Interviewer: How does a nanobody grip a surface where long, charged side chains lie among small and nonpolar ones? That is the problem posed by this DUF4279 domain-containing protein from Paraburkholderia youngii.

The target sequence: MNVHQLAHASFSIAGDDLDPDVWTRYFGVSPDTAIVKGKRFLTPSGRLSSVPGRTGVWGVRSKAAVHSDSLEPHLRYLIDRLNLPRDDLRQLLADKGAQMRFFCYWDNERGDRVPDVPDDIRTMMEAMGGTVEIDEYR

The starting nanobody: EVQLVESGGGLVQAGGSLRLFCAASGFTFGDANMAWLRQAPGKRREWVALIMPGSITDYADSVKDRFTISRDNAKNTVSLQMNSLKPEDTAIYFCAREVDYDFDLWGQGTQVTVSS

Structure prediction before any mutation:
């Protein structure tokens, strides 16, 4: 049983003027996170948020689909699902004033695990104007 | 246990200043996005200020240029300097942690009252 979930990732596009439906149509993928700035949204638990969105967000998660304690399988899943890289994405992000990232959960209780983000994925994200962020838990 | 505790609230006259503090325990503060939110009487809780790793900040339009969020990673604290206070800033102020655009840990709040 690999319950763990010592690693998982999400991909997000965020921006104050973001319309999640635009990004659903662009990627052809239904999001796990759809937030309009100033509006309440459905949280991962399926409940309505207690706080209106501070910015707009469109996001997709790997956690339900991938069972691995390493980041690479989670990131490769998201890349394949979203058909990344895309040549027009850097310009589209700039035109919309939006930011793009992978957000990586990394459970490292003992302090002896190193997040395994492949260099090609870091390079791909940088080329499209995005970031890879690690949220490490000790 | 993971905990956030706010302090520094109180009564202040309009035009005055106040500094709020939030102490965190049980997690590594420097890796987290931390925020201040507030809830005025009869209103929904709203986001006020956010500070990210590397001290990158963002603010709600209503407080921009009057409030400053800062962090002290050595002390595991976040603070909110509130200047040019207005009666409409009266609220319970909450410190919260944000993970992937979701506020998953909250303090109990500290009351700020701005009198005219």
């Amino acid at each position: 049983m690999n319950v763990h979930q010592l690693a998982h990732a999400s991909f997000s596009i965020a921006g104050d003027d973001l319309d999640p439906d635009v990004w659903t149509r662009y990627f052809g993928v239904s999001p796990d996170t759809a937030i309009v700035k100033g509006k309440r949204f459905l949280t991962p638990s399926g409940r309505l948020s207690s706080v209106p969105g501070r910015t707009g967000v469109w996001g997709v998660r790997s956690k339900a689909a991938v069972h691995s304690d390493s980041l690479e399988p989670h990131l490769r899943y998201l890349i394949d699902r979203l058909n990344l890289p895309r040549d027009d994405l850097r310009q589209l992000l700039a035109d919309k004033g939006a930011q793009m990232r992978f957000f990586c959960y990394w459970d490292n209780e003992r302090g002896d695990r190193v997040p395994d983000v492949p260099d090609d994925i870091r390079t791909m994200m940088e080329a499209m104007g995005g970031t890879v962020e690690i949220d490490e838990y000790r | 246990e993971v905990q956030l505790v706010e302090s520094g609230g109180g009564l202040v006259q309009a035009g005055g200043s106040l500094r709020l503090f939030c102490a965190a325990s049980g997690f590594t503060f420097g890796d987290a996005n931390m925020a201040w939110l507030r809830q005025a009487p009869g209103k929904r809780r709203e986001w006020v200020a956010l500070i990210m790793p590397g001290s990158i900040t963002d603010y709600a339009d209503s407080v921009k240029d009057r409030f400053t969020i800062s962090r002290d990673n050595a002390k595991n604290t976040v603070s909110l300097q509130m200047n040019s206070l207005k009666p409409e800033d009266t609220a319970i102020y909450f410190c919260a942690r944000e993970v992937d655009y979701d506020f998953d840990l909250w303090g109990q709040g500290t009351q700020v009252t701005v009198s005219s």

Designer: The site combines strands with flanking loops, and any charge buried there needs a partner to make up for lost water. All structures and binding outcomes here are computed predictions, not assay measurements. Numbering runs sequentially along each chain, without an antibody scheme.

Interviewer: What does Y101->R do in the binder's CDR3?

Designer: The variant ranks far worse, so the parent sequence stands. The tyrosine lies against target A14, R54, T55, V57 and R101. With arginine there is no reliable pose to inspect, but a positive charge probably sits badly among the target's arginines.

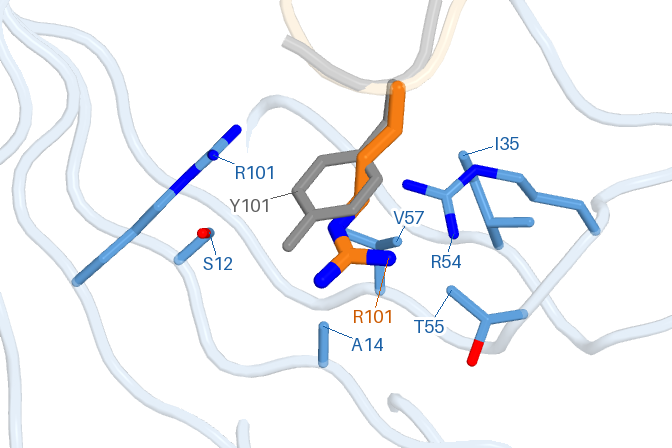
Y101->R laid onto the parent's pose near target A14, R54, V57 and R101, with the old side chain gray, the new one orange and target residues blue. Dashes in these pictures mark polar contacts in a single prediction; some don't hold up in repeat predictions, and the text doesn't count them.

Interviewer: What about T28->I and D31->F in CDR1, with F103->Y in CDR3?

Designer: This ranks better and becomes the parent sequence. Binder position 28, previously without a lasting contact, now meets target Y137 and R138. F31 rests against target E136, where the aspartate only grazed an acidic patch, and binder Y103 settles against target V51. Trading acid for nonpolar surface plausibly helps, but no mutation can be credited alone.

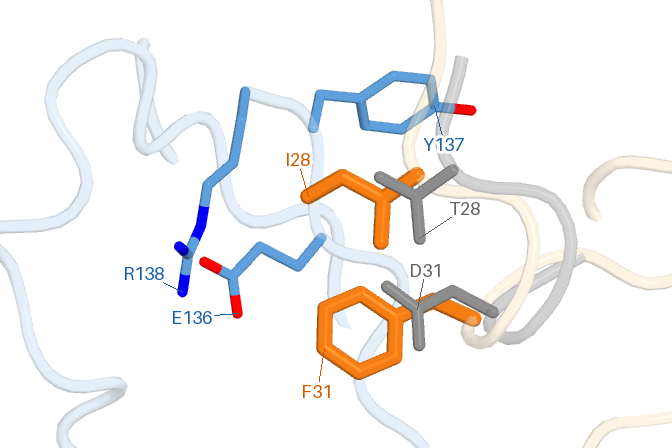
T28->I and D31->F beside target E136, Y137 and R138.

Interviewer: And S55->G in CDR2?

Designer: It ranks far worse. The serine has no stable target contact. With glycine the pose shifts: the binder's backbone at 54 and 55 hydrogen bonds to target D135, while I28 loses target R138 and F31 loses target E136. Added flexibility may favor a poorer arrangement.

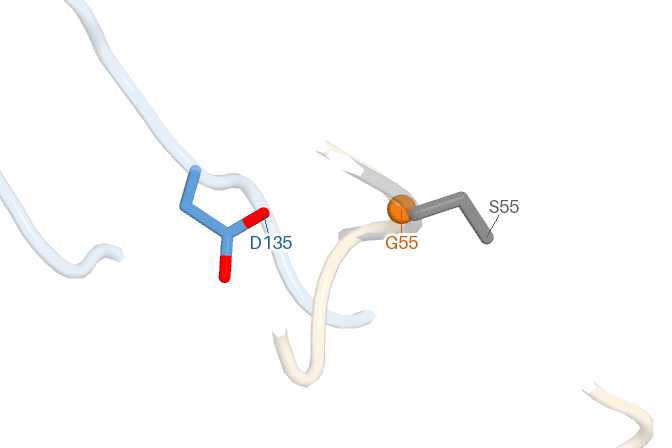
S55->G near target D135, with the old binder laid onto the new pose.

Interviewer: How does D100->S fare in CDR3?

Designer: Far worse than the parent sequence. The aspartate hydrogen bonds to target S10, forms a salt bridge with target R101 and leans on target F103. Serine gives these up and touches target P44 instead, and binder Y101 loses target R101 too. The carboxylate seems to position this stretch of the loop.

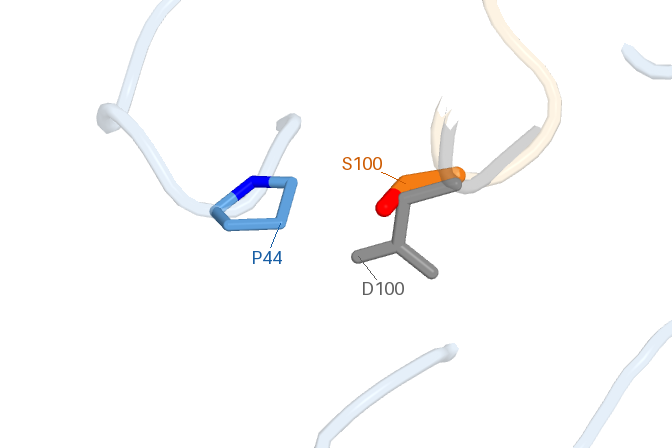
D100->S and target P44, with the old binder laid onto the new pose.

Interviewer: Suppose F31->Y, D100->G and Y103->H come together.

Designer: That variant ranks far worse. Binder Y31 moves from target E136 to Y137 and R138, H103 only brushes target S50 and V51, and G100 holds no lasting contact. Losing the aspartate is a likely cause, given the serine result, though the other mutations may contribute.

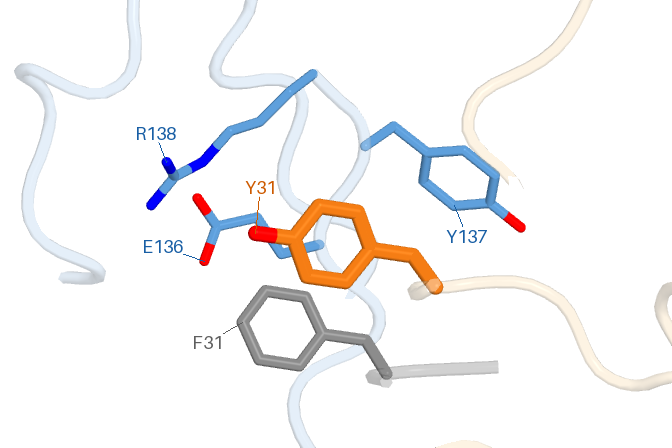
F31->Y beside target E136, Y137 and R138.

Interviewer: What happens with D102->F in CDR3?

Designer: The variant ranks better and takes over as the parent sequence. The aspartate touches target F41, whereas the phenylalanine spreads across target T33, F41 and P44. A ring probably suits this largely nonpolar patch better than a charge does, even though binder F31 loses target E136.

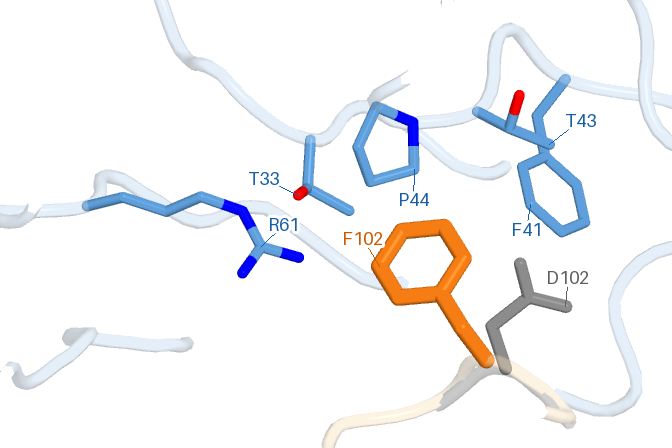
D102->F among target T33, F41, T43, P44 and R61.

Interviewer: How about L50->S in CDR2?

Designer: It ranks worse. The leucine lies against target R54, which serine hardly reaches. Arginine has a hydrocarbon stem and a flat head, and both can make useful contact with a nonpolar neighbor.

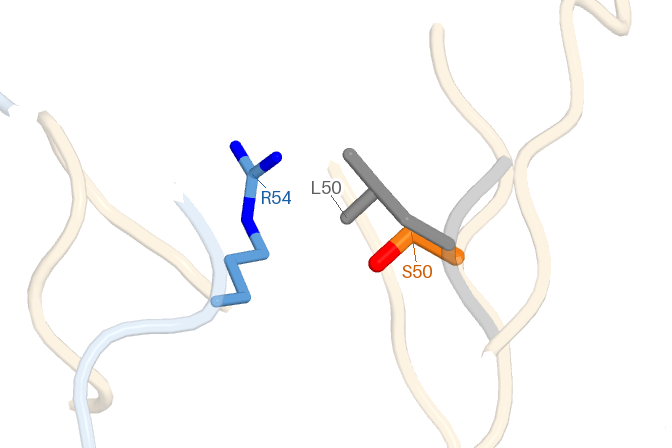
L50->S next to target R54.

Interviewer: And L50->P at the same position?

Designer: Proline also ranks worse than leucine. It keeps no stable target contact, while binder Y101 loses target R54 and binder R44 loses target P52. Being nonpolar is apparently not enough: proline has little reach and may distort the backbone.

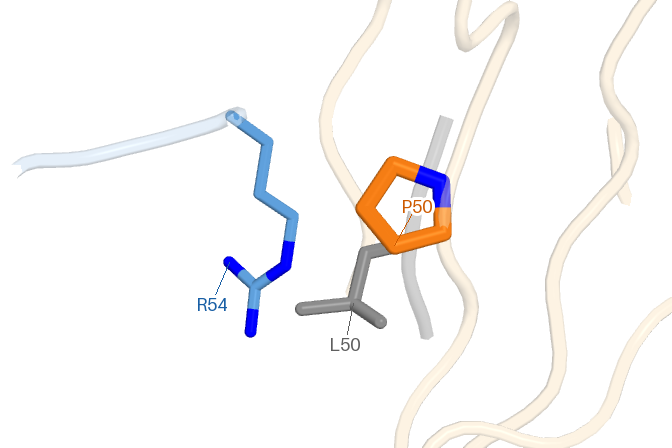
L50->P next to target R54.

Interviewer: What comes of N33->Y in CDR1?

Designer: A variant that ranks better, and a new parent sequence. The asparagine makes no consistent target contact, but tyrosine hydrogen bonds to target R101 and E133. Its length probably matters, along with a hydroxyl that can both donate and accept. Binder I28 and F31 also gain contact with target E136.

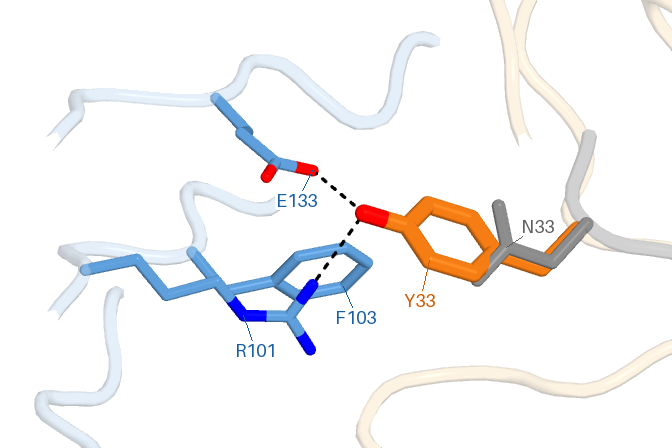
N33->Y with target R101, F103 and E133.

Interviewer: Take D100->Y, Y101->I and F102->Y together in CDR3.

Designer: The combination ranks far worse. Binder Y100 covers target S10, S12 and F103 but lacks the aspartate's hydrogen bond and salt bridge. I101 keeps target V57 and turns toward T33, I35 and F41, away from the arginines, while Y102 loses target T33. The new packing seems not to replace what is lost.

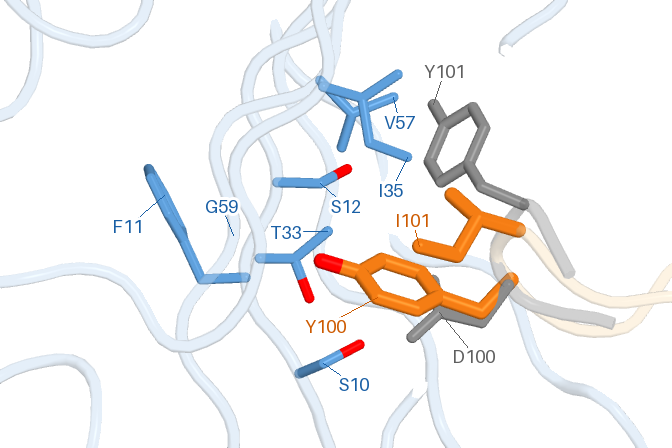
Y101->I and D100->Y near target S10, S12, T33, I35 and V57.

Interviewer: And R97->K, D100->W and Y101->S in that loop?

Designer: This one ranks worse. Binder W100 lies on target S10 and F103 without the salt bridge, and S101 only skims target I35 and V57. Meanwhile K97 pairs with target D135 and hydrogen bonds to target Y137, which the arginine only grazed, and binder G26 gains a backbone hydrogen bond with target R138. Those gains may soften the losses, but their effects cannot be separated.

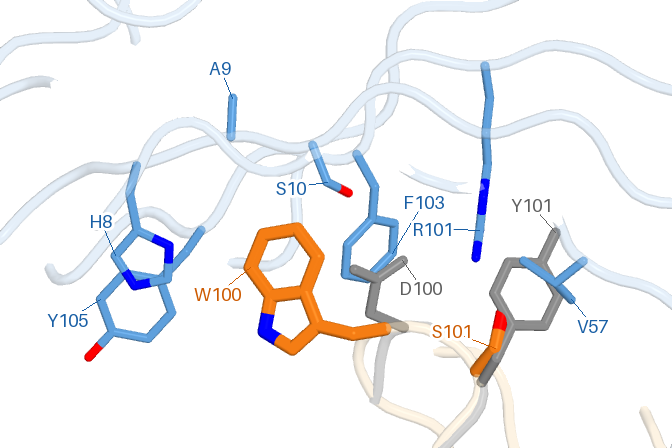
D100->W and Y101->S near target S10, V57, R101 and F103.

Interviewer: What does Y33->R do in CDR1?

Designer: It ranks worse. Arginine forms a salt bridge with target E133, but gives up the hydrogen bond to target R101 and brings positive charge close to both that residue and target R54. Neutral tyrosine can serve acid and base alike, which probably explains its advantage.

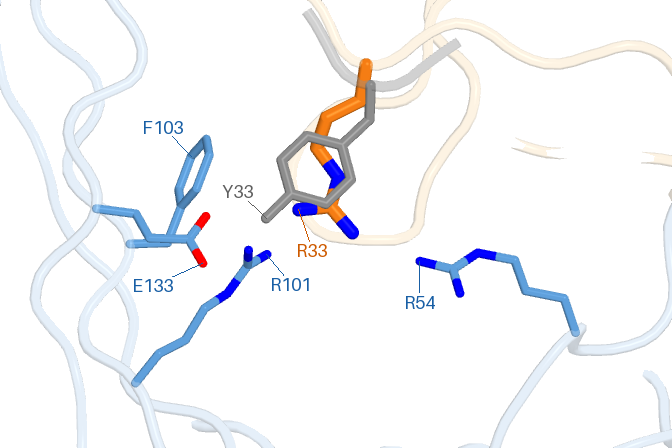
Y33->R among target R54, R101, F103 and E133.

Interviewer: Consider I28->G and Y33->L in CDR1, plus E98->R in CDR3.

Designer: Together they rank far worse, and no trustworthy pose emerges. Glycine removes the side chain that meets target E136, Y137 and R138, leucine cannot make tyrosine's hydrogen bonds, and E98->R reverses the charge that pairs with target R54. Any of these could be responsible.

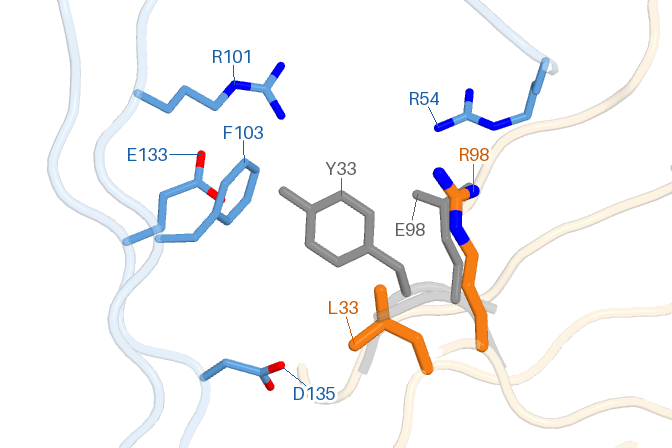
Y33->L and E98->R near target R54, R101, E133 and D135.

Interviewer: How does L50->E turn out in CDR2?

Designer: It ranks far worse, although glutamate forms a salt bridge with target R54 where leucine simply packed. Binder Y101 loses its contact with that arginine, and I28 loses target E136. Binder E98 already pairs with target R54 in the parent sequence, so another acid may cost more in lost water than it returns. Like serine and proline, it lacks leucine's nonpolar bulk.

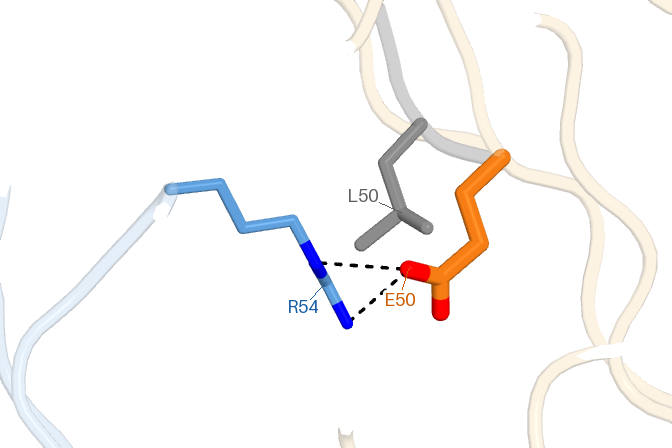
L50->E next to target R54.

Interviewer: What about F31->Y in CDR1, with Y101->T and Y103->E in CDR3?

Designer: The variant ranks far worse, with a pose too uncertain to read. The mutations remove the binder's ring beside target A14, R54 and V57, put an acid where tyrosine met target V51, and alter the ring against target E136. Losing Y101 is a plausible cause, but it is not isolated here.

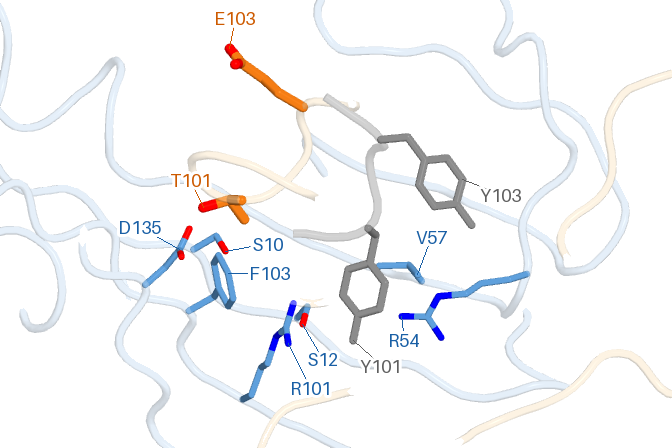
Y101->T and Y103->E laid onto the parent's pose, near target R54, V57, R101 and F103.

Interviewer: And I28->P and F31->L in CDR1, with R97->E in CDR3?

Designer: That ranks worse. Binder P28 retains only a glancing touch on target E136, L31 loses its hold there, and E97 places negative charge near target D135. Thinner packing and repulsion may both contribute.

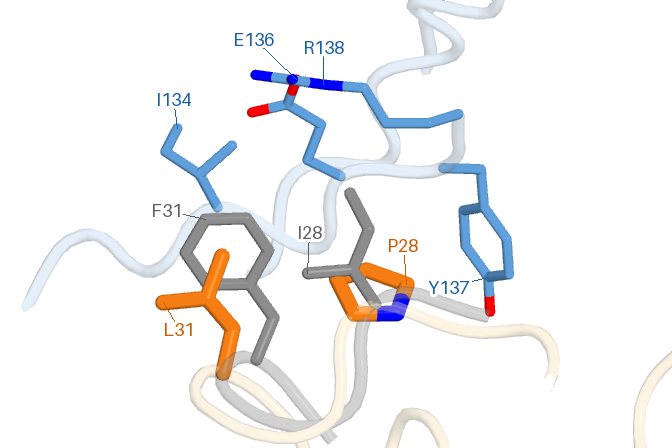
I28->P and F31->L beside target I134, E136, Y137 and R138.

Interviewer: Which design comes out best overall?

Designer: The one carrying T28->I, D31->F, N33->Y, D102->F and F103->Y. It ranks far better than the start, and its interface is predicted with confidence.

Its sequence: EVQLVESGGGLVQAGGSLRLFCAASGFIFGFAYMAWLRQAPGKRREWVALIMPGSITDYADSVKDRFTISRDNAKNTVSLQMNSLKPEDTAIYFCAREVDYFYDLWGQGTQVTVSS

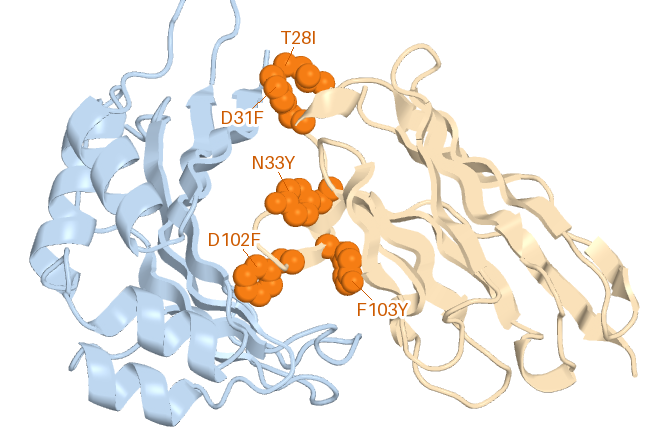
The whole final complex, with the target pale blue, the binder pale orange and side chains that differ from the start as orange spheres.

Interviewer: So what does this target want from a binder?

Designer: The predictions favor a CDR3 that combines well-placed acids with rings. Binder D100 pairs with target R101 and S10, Y101 covers the patch around target A14, R54 and V57, and F102 lies on the one around target F41 and P44. Binder E98 pairs with target R54, though it is never changed alone.

Around that core, they favor a long, neutral hydrogen-bonding side chain at binder 33 for target R101 and E133, and leucine at 50 against target R54. Nonpolar bulk at binder 28 and 31, facing target E136 to R138, and tyrosine at 103 are supported only as a group. That tyrosine joins the binder's framework residues L37, R45 and W106 around target V51.

The predictions disfavor arginine at binder 33 or 101, glycine at 55, loss of the aspartate at 100, and a small or acidic residue at 50. A new salt bridge does not guarantee better predicted binding, especially when it replaces a side chain that already fits.